# Side-chain swaps in a nanobody designed against azurin

Target, azurin from Gammaproteobacteria: MHLQPSRKTLTHAATGVLLMLMSLSAMAACEVQISAPDGLSFDLKELSVERSCGTVKLTFTHTGKLAKNIMGHNWVLSKAADLTGIATDGQKAGLDNDYVKPGDTRVLAFTKIIGGGESTSINFSLEGLRESEYTYFCSFPGHWAIMKGLLKIN

Starting nanobody (the binder), numbered sequentially: QVQLVESGGGLVQAGGSLRLSCAASGLTGFLYLMGWFRQAPGKEREFVAAISWTGFTAYADSVKGRFTISRDNSKNTQYLQMNSLKPEDTAVYYCAAKNLLSGSSGDWFDYWGQGTQVTVSS

Predicted structure:
Amino acid sequence: MHLQPSRKTLTHAATGVLLMLMSLSAMAACEVQISAPDGLSFDLKELSVERSCGTVKLTFTHTGKLAKNIMGHNWVLSKAADLTGIATDGQKAGLDNDYVKPGDTRVLAFTKIIGGGESTSINFSLEGLRESEYTYFCSFPGHWAIMKGLLKIN
Amino acid sequence: QVQLVESGGGLVQAGGSLRLSCAASGLTGFLYLMGWFRQAPGKEREFVAAISWTGFTAYADSVKGRFTISRDNSKNTQYLQMNSLKPEDTAVYYCAAKNLLSGSSGDWFDYWGQGTQVTVSS
């Protein structure tokens, strides 16, 4: 009986399973969820993603009941230094532009404004995001001073 | 204990004006969204207007252009100026406040007044 599968065959099978498990974990870490209620808070003050993700899927949910013209929320990503300028210009852009100035190059990613019971998703690239830490905030008028958090890229 | 007290309701002819006031007491320095709701007989309570602590306002489509909400933070009072009143505006009007730091999900406004009657005759 000399037809036993080689250790190399079992090693490749074990390596394949390990790589699959690592790939599933990496894909889960590349999809993030965050929510906000009828109040001035995100449920998370920090999000972490792996730079190896390349592209991140962010799902944002409004868990409240109030309409988007009263208690609208979005998720806007920028450098911390740019937050106030983006938000100020966004207020002038109005709700029809999701309180984000069209073509604002300081905005690295953003969702539309949603109201209670709504959810939205975006995909954004980590390419060109060379810092380890960025700021996210809600740009709805009056929210951005309080509703903010950190995106860490590991 | 937060209390909201409405005043300024009454009877008015169509095309007329009323100004509602809502005095708040017991606020603890929290950020509050202030608003007005109304309920006509046999109907569900509906949103009318809201004003944020920064003065940002929102209105129901049915009242936009006719009603103006304002607030005086020094008096903890909000106002609803109602112009060009129609018989369809007849309702009990409720002042409401929401604590914006509570973080509750799925909630309506946290505090409600007892309401003031507005009747618009044709």
């Amino acid at each position: 009986m000399h037809l036993q599968p080689s250790r190399k065959t079992l090693t490749h099978a074990a390596t394949g399973v390990l790589l699959m498990l690592m790939s599933l974990s990496a894909m889960a870490a590349c999809e993030v969820q965050i929510s906000a209620p009828d109040g001035l808070s995100f449920d998370l003050k920090e999000l972490s993603v792996e730079r190896s993700c390349g592209t991140v899927k962010l799902t944002f949910t409004h868990t409240g009941k109030l309409a988007k013209n009263i208690m609208g929320h979005n998720w806007v990503l920028s450098k911390a230094a740019d937050l106030t300028g983006i938000a100020t210009d966004g207020q002038k852009a109005g709700l029809d532009n999701d309180y984000v100035k069209p073509g604002d190059t300081r905005v690295l990613a953003f969702t539309k404004i949603i109201g209670g019971g709504e959810s939205t998703s975006i995909n954004f690239s980590l390419e060109g995001l060379r810092e380890s830490e960025y700021t996210y905030f809600c740009s709805f008028p009056g929210h951005w001073a309080i509703m903010k958090g950190l995106l860490k890229i590991n | 204990q937060v209390q909201l007290v409405e005043s300024g309701g009454g009877l008015v002819q169509a095309g007329g004006s009323l100004r509602l006031s809502c005095a708040a007491s017991g606020l603890t320095g929290f950020l509050y969204l202030m608003g007005w709701f109304r309920q006509a007989p046999g109907k569900e309570r509906e949103f009318v207007a809201a004003i944020s602590w920064t003065g940002f306002t929102a209105y129901a489509d049915s009242v936009k252009g006719r009603f103006t909400i304002s607030r005086d933070n020094s008096k903890n009072t909000q106002y609803l100026q109602m112009n060009s009143l129609k018989p369809e505006d007849t309702a009990v009007y409720y002042c409401a406040a929401k604590n914006l730091l509570s973080g509750s999900s799925g909630d309506w406004f946290d505090y409600w007044g007892q309401g003031t009657q507005v009747t618009v005759s044709s």

All structures, and all gains, losses and neutral effects, are computed estimates rather than measurements.

## 1. Gly103Thr

The predicted effect of Gly103Thr, in CDR3, was neutral. Threonine, like glycine, only grazed azurin's Pro37 and Ser41, so the added side chain found no new packing. The starting design remained the incumbent.

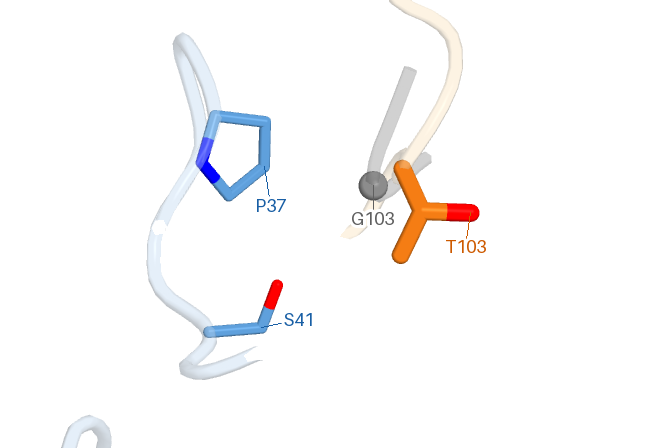
Gly103Thr near Pro37 and Ser41, with the old side chain gray, the new one orange and target residues blue. Each close-up shows one of several predicted models, with close polar atoms joined by dashes; the text counts only contacts that most of the models share.

## 2. Phe56Tyr and Ala58Phe

Together, the CDR2 swaps Phe56Tyr and Ala58Phe had a negative predicted effect and were dropped. Phe56 had rested against azurin's Phe140 and Pro141, and Ala58 against its Asn69 and Ile70. The variant could not be placed reliably, leaving the roles of the added hydroxyl and ring unresolved.

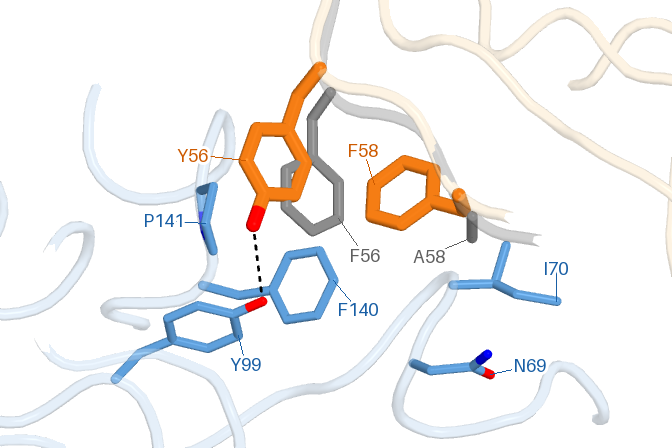
Phe56Tyr and Ala58Phe with target Asn69, Ile70, Phe140 and Pro141.

## 3. Ala58Phe and Gly103Leu

Pairing Ala58Phe with Gly103Leu gave a strongly negative predicted effect, and the incumbent stood. Again, no dependable pose emerged. The shared Phe58 suggested crowding where alanine had fitted against azurin's Asn69 and Ile70, although that swap was not isolated.

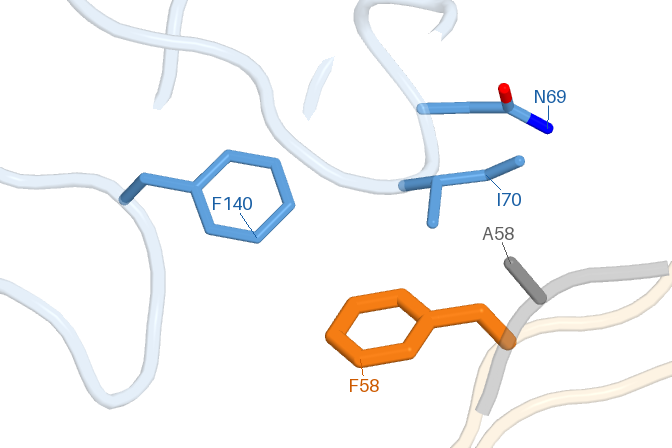
Ala58Phe with target Asn69, Ile70 and Phe140.

## 4. Leu33Val

For Leu33Val, in CDR1, the predicted effect was positive, producing a new incumbent. Leucine had only brushed azurin's Leu66, Ile70 and Met71, whereas valine packed against Leu66. Binder Ser52 and Phe56 gained packing on target Ile70, and binder Thr57 formed a backbone hydrogen bond to target Asn69.

In exchange, binder Leu31 and Phe47 lost their packing on target Ile146 and Ile70, respectively, and Lys98 lost its hydrogen bond to the backbone of target Asp38. The shorter side chain may have let the nanobody settle differently, drawing CDR2 closer.

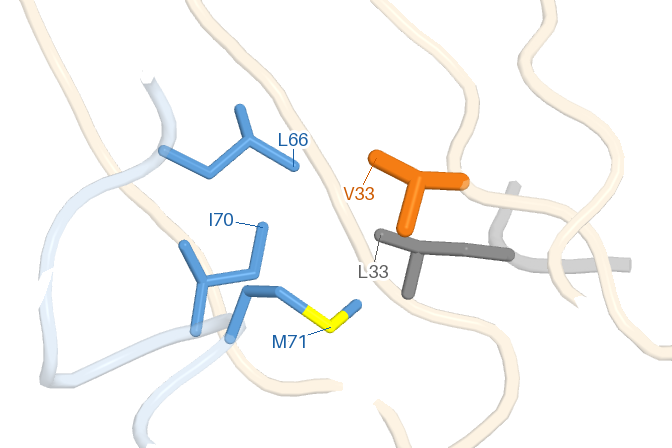
Leu33Val with target Leu66, Ile70 and Met71.

## 5. Phe56Trp and Ala58Asp

Phe56Trp with Ala58Asp was strongly negative in its predicted effect and was discarded. Both original residues had packed on azurin's Ile70, with Phe56 also reaching Phe140 and Pro141. The new arrangement was uncertain, but a larger ring or a charge could plausibly have disturbed this nonpolar patch.

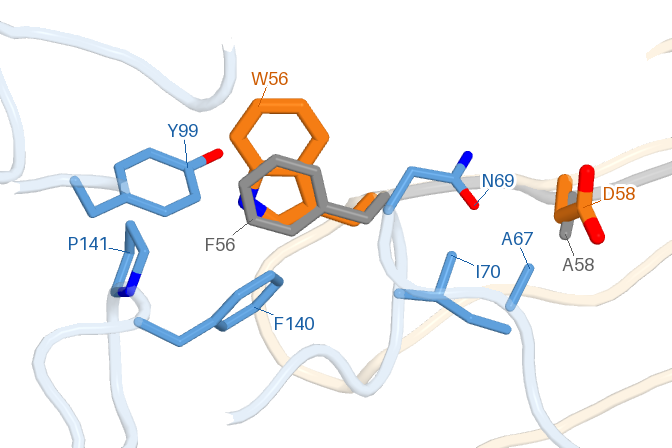
Phe56Trp and Ala58Asp with target Asn69, Ile70, Phe140 and Pro141.

## 6. Thr54Leu and Ser104Val

The swaps Thr54Leu in CDR2 and Ser104Val in CDR3 had a positive predicted effect, and both entered the incumbent. Neither original residue had made lasting contact with azurin. Leu54 now lightly touched its Pro141 and Gly142, while Val104 made no stable contact. So little new contact did not clearly explain the gain.

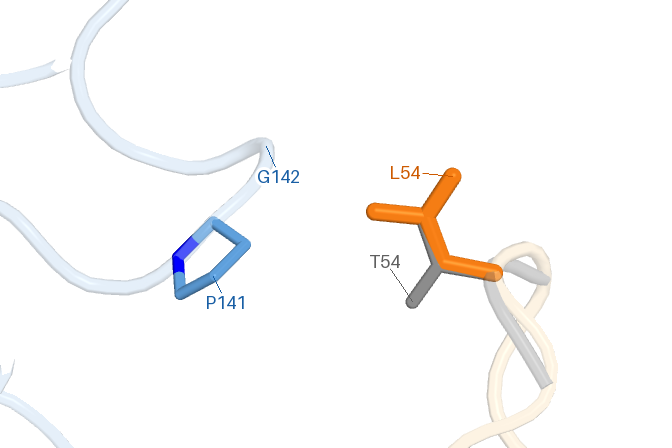
Thr54Leu with target Pro141 and Gly142.

## 7. Val33Thr and Phe56Leu

A negative predicted effect followed Val33Thr with Phe56Leu, and neither was kept. Threonine, similar to valine in shape but polar, exchanged packing on azurin's Leu66 for glancing contacts with Leu66, Ile70 and Met71. Leu56 retained target Ile70 and Phe140 but lost Pro141. Either loss of nonpolar packing could have mattered.

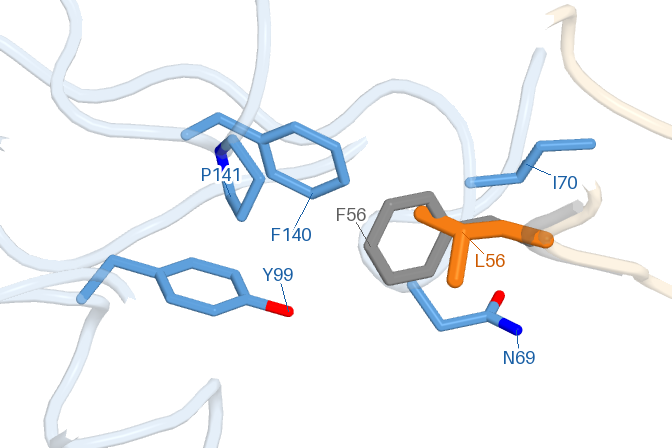
Phe56Leu with target Ile70, Phe140 and Pro141.

## 8. Trp108Leu

The CDR3 swap Trp108Leu had a negative predicted effect, so tryptophan stayed. It had packed on azurin's Lys65, whereas leucine reached both Lys65 and Leu66. The contacts alone did not explain the loss, though a broad indole may have covered the lysine's aliphatic stem better.

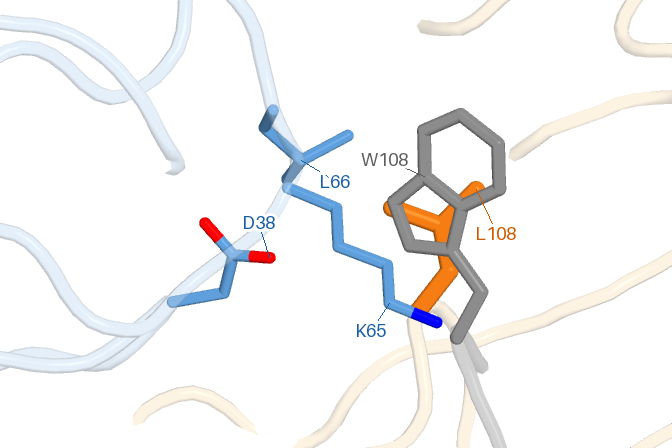
Trp108Leu with target Asp38, Lys65 and Leu66.

## 9. Ala58Ser and Lys98Leu

With Ala58Ser and the CDR3 swap Lys98Leu, the predicted effect was positive, and the pair was carried forward. Serine preserved alanine's packing on azurin's Ile70. Lys98 had lain against target Asp38, but leucine only skimmed Asp38 and Leu66.

Binder Trp108 gained a hydrogen bond to Asp38 and packing on Leu66, which binder Phe109 relinquished. Removing the lysine may have opened Asp38 to the tryptophan, but neither swap could be credited alone.

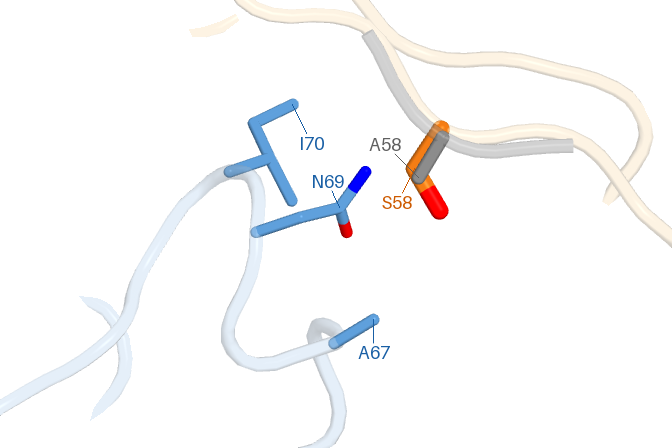
Ala58Ser with target Ala67, Asn69 and Ile70.

## 10. Ser58Leu and Leu100Ile

Combining Ser58Leu with Leu100Ile in CDR3 produced a strongly negative predicted effect, and the incumbent was retained. Leu58 reached azurin's Ala67 as well as Ile70. Ile100 kept the backbone hydrogen bond to target Leu40 and the packing on Leu40 and Met71, but lost Gly39. Binder Leu31 also lost its packing on Leu40. Bulk at 58 or branching nearer the backbone at 100 may have unsettled the fit.

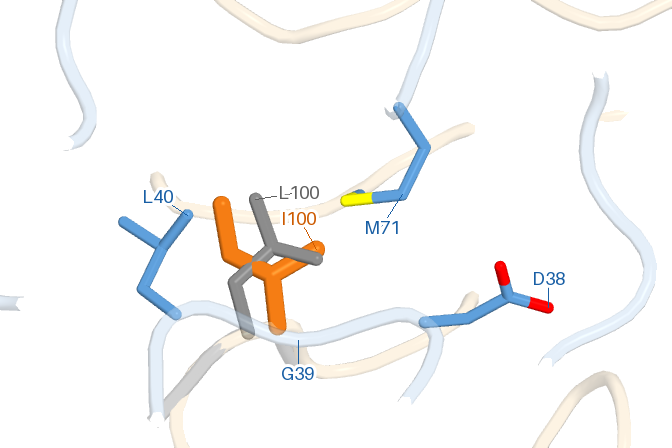
Leu100Ile with target Gly39, Leu40 and Met71.

## 11. Ser52Tyr and Phe56Tyr

The predicted effect of Ser52Tyr with Phe56Tyr was strongly negative, and both were rejected. Ser52 had been just touching azurin's Ile70, beside Phe56's packing on Ile70, Phe140 and Pro141. No reliable pose was found, so crowding by the tyrosines was only a possible explanation.

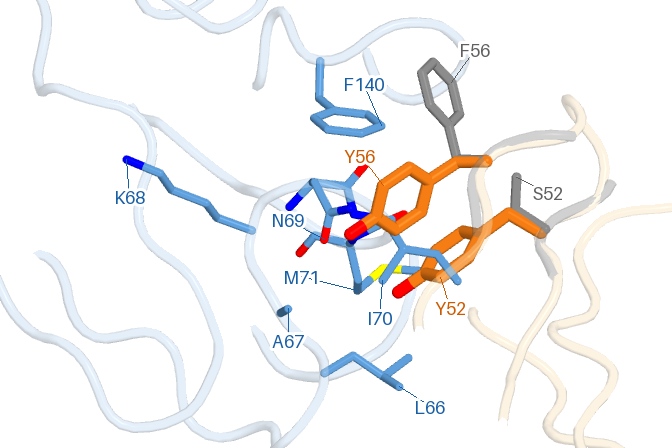
Ser52Tyr and Phe56Tyr near target Ile70, Met71 and Phe140, with the variant laid onto the earlier design's pose.

## 12. Ser105Met

Ser105Met, in CDR3, was neutral in its predicted effect and was not adopted. Neither serine nor the longer methionine made persistent contact with azurin.

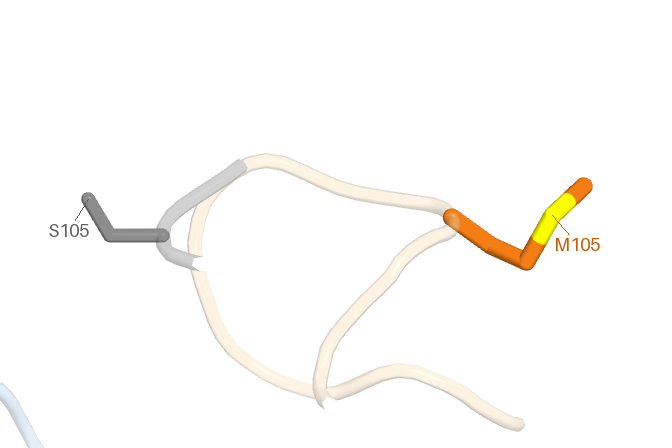
Ser105Met with the old binder laid onto the new pose and no target residue close enough to draw.

## 13. Leu31Ser and Phe56Val

For Leu31Ser in CDR1 with Phe56Val, the predicted effect was strongly negative, leaving the incumbent in place. Ser31 lost leucine's contact with azurin's Leu40. Val56 merely brushed target Asn69 and Ile70, no longer reaching Phe140 or Pro141.

Binder Val33, Trp53 and Leu100 also lost packing on target Leu66, Leu40 and Gly39, respectively, although Phe109 regained Leu66. Shrinking two hydrophobic side chains appeared to loosen the wider interface.

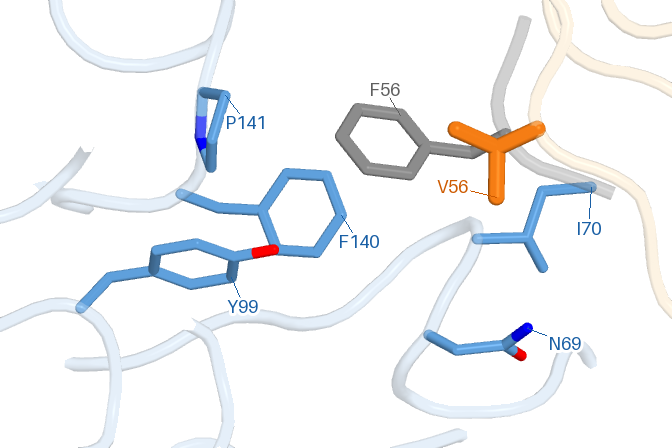
Phe56Val with target Asn69, Ile70, Phe140 and Pro141.

## 14. Ser105Thr

Ser105Thr had a neutral predicted effect, and serine was kept. Neither residue consistently touched azurin, so the extra methyl group apparently had nothing to pack against.

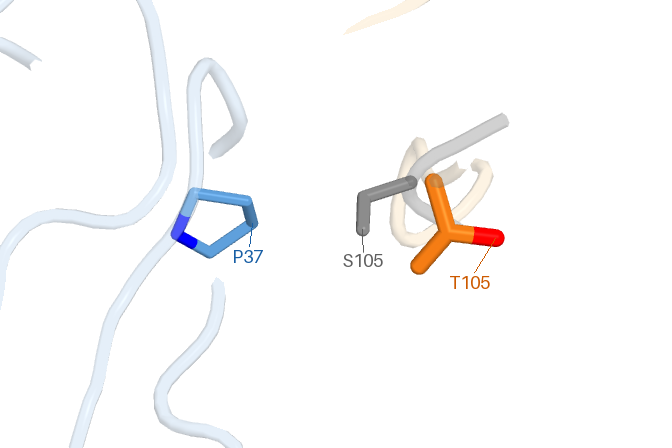
Ser105Thr with target Pro37.

## 15. Ser52Val

The swap Ser52Val was negative in its predicted effect and was set aside. Valine packed on azurin's Ile70, which serine had only grazed, and binder Leu54 gained packing on target Pro141. These added contacts did not account for the loss, which may instead reflect a CDR2 conformation that suits serine.

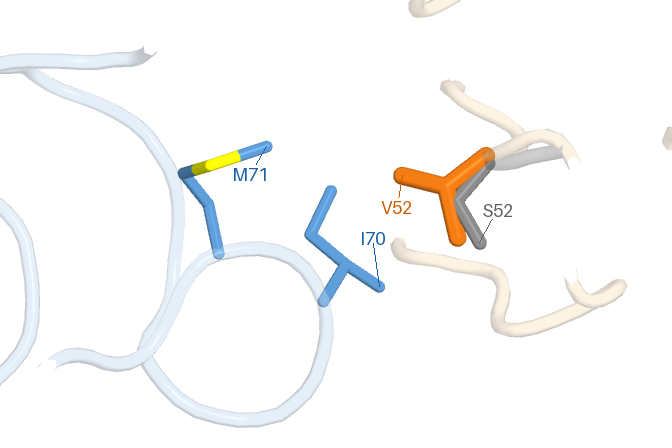
Ser52Val with target Ile70 and Met71.

## 16. Phe56Trp and Leu100Ile

Phe56Trp with Leu100Ile gave a strongly negative predicted effect, and the incumbent stayed. Trp56 held azurin's Phe140 and Pro141 but lost Ile70. Ile100 again kept its backbone hydrogen bond and packing on target Leu40 and Met71 while losing Gly39. Binder Leu31 and Trp53 both lost Leu40. The similar losses in trial 10 implicated isoleucine without isolating it.

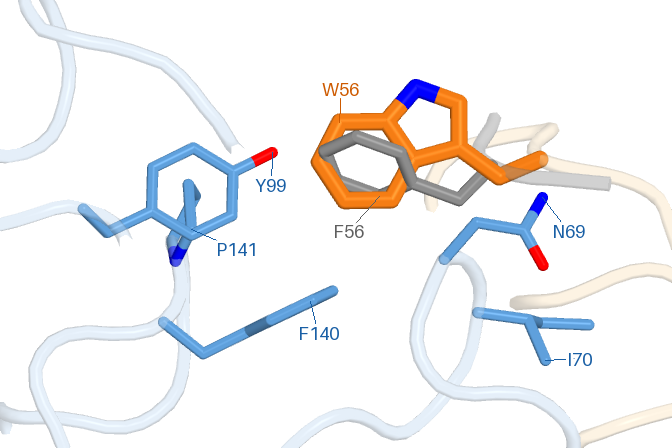
Phe56Trp with target Ile70, Phe140 and Pro141.

## Final design and target preferences

The best design, from trial 9, carried Leu33Val, Thr54Leu, Ala58Ser, Lys98Leu and Ser104Val. Its interface was modelled with confidence, and the predicted effect relative to the start was strongly positive.

Final sequence: QVQLVESGGGLVQAGGSLRLSCAASGLTGFLYVMGWFRQAPGKEREFVAAISWLGFTSYADSVKGRFTISRDNSKNTQYLQMNSLKPEDTAVYYCAALNLLSGVSGDWFDYWGQGTQVTVSS

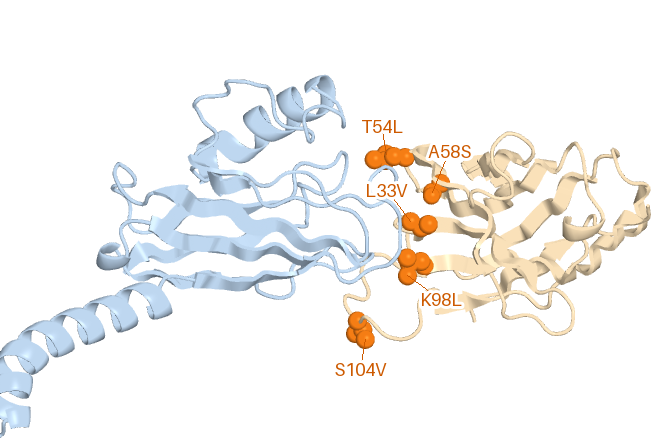
The final complex, with azurin pale blue, the nanobody pale orange and side chains that differ from the start as orange spheres.

The predictions favored closely fitted, mostly hydrophobic side chains against azurin's loops. Binder Leu31, Trp53 and Leu100 enclosed target Leu40, with Leu100 also bonding to its backbone and packing on Gly39 and Met71. Phenylalanine at binder position 56 bridged target Ile70, Phe140 and Pro141, while neighboring Thr57 made a backbone hydrogen bond to Asn69. Target Leu66 was best served by compact, nonpolar Val33, alongside Trp108, which also covered Lys65 and hydrogen-bonded to Asp38.

Small residues were favored near target Ile70: serine at binder position 52, and serine or alanine at 58. The predictions argued against bulk at either site, charge at 58, isoleucine at 100, smaller residues at 31 or 108, and any tested replacement of Phe56, although most of this evidence came from paired swaps. Single swaps at 103 and 105 offered no predicted gain, and added contact alone did not make a better design.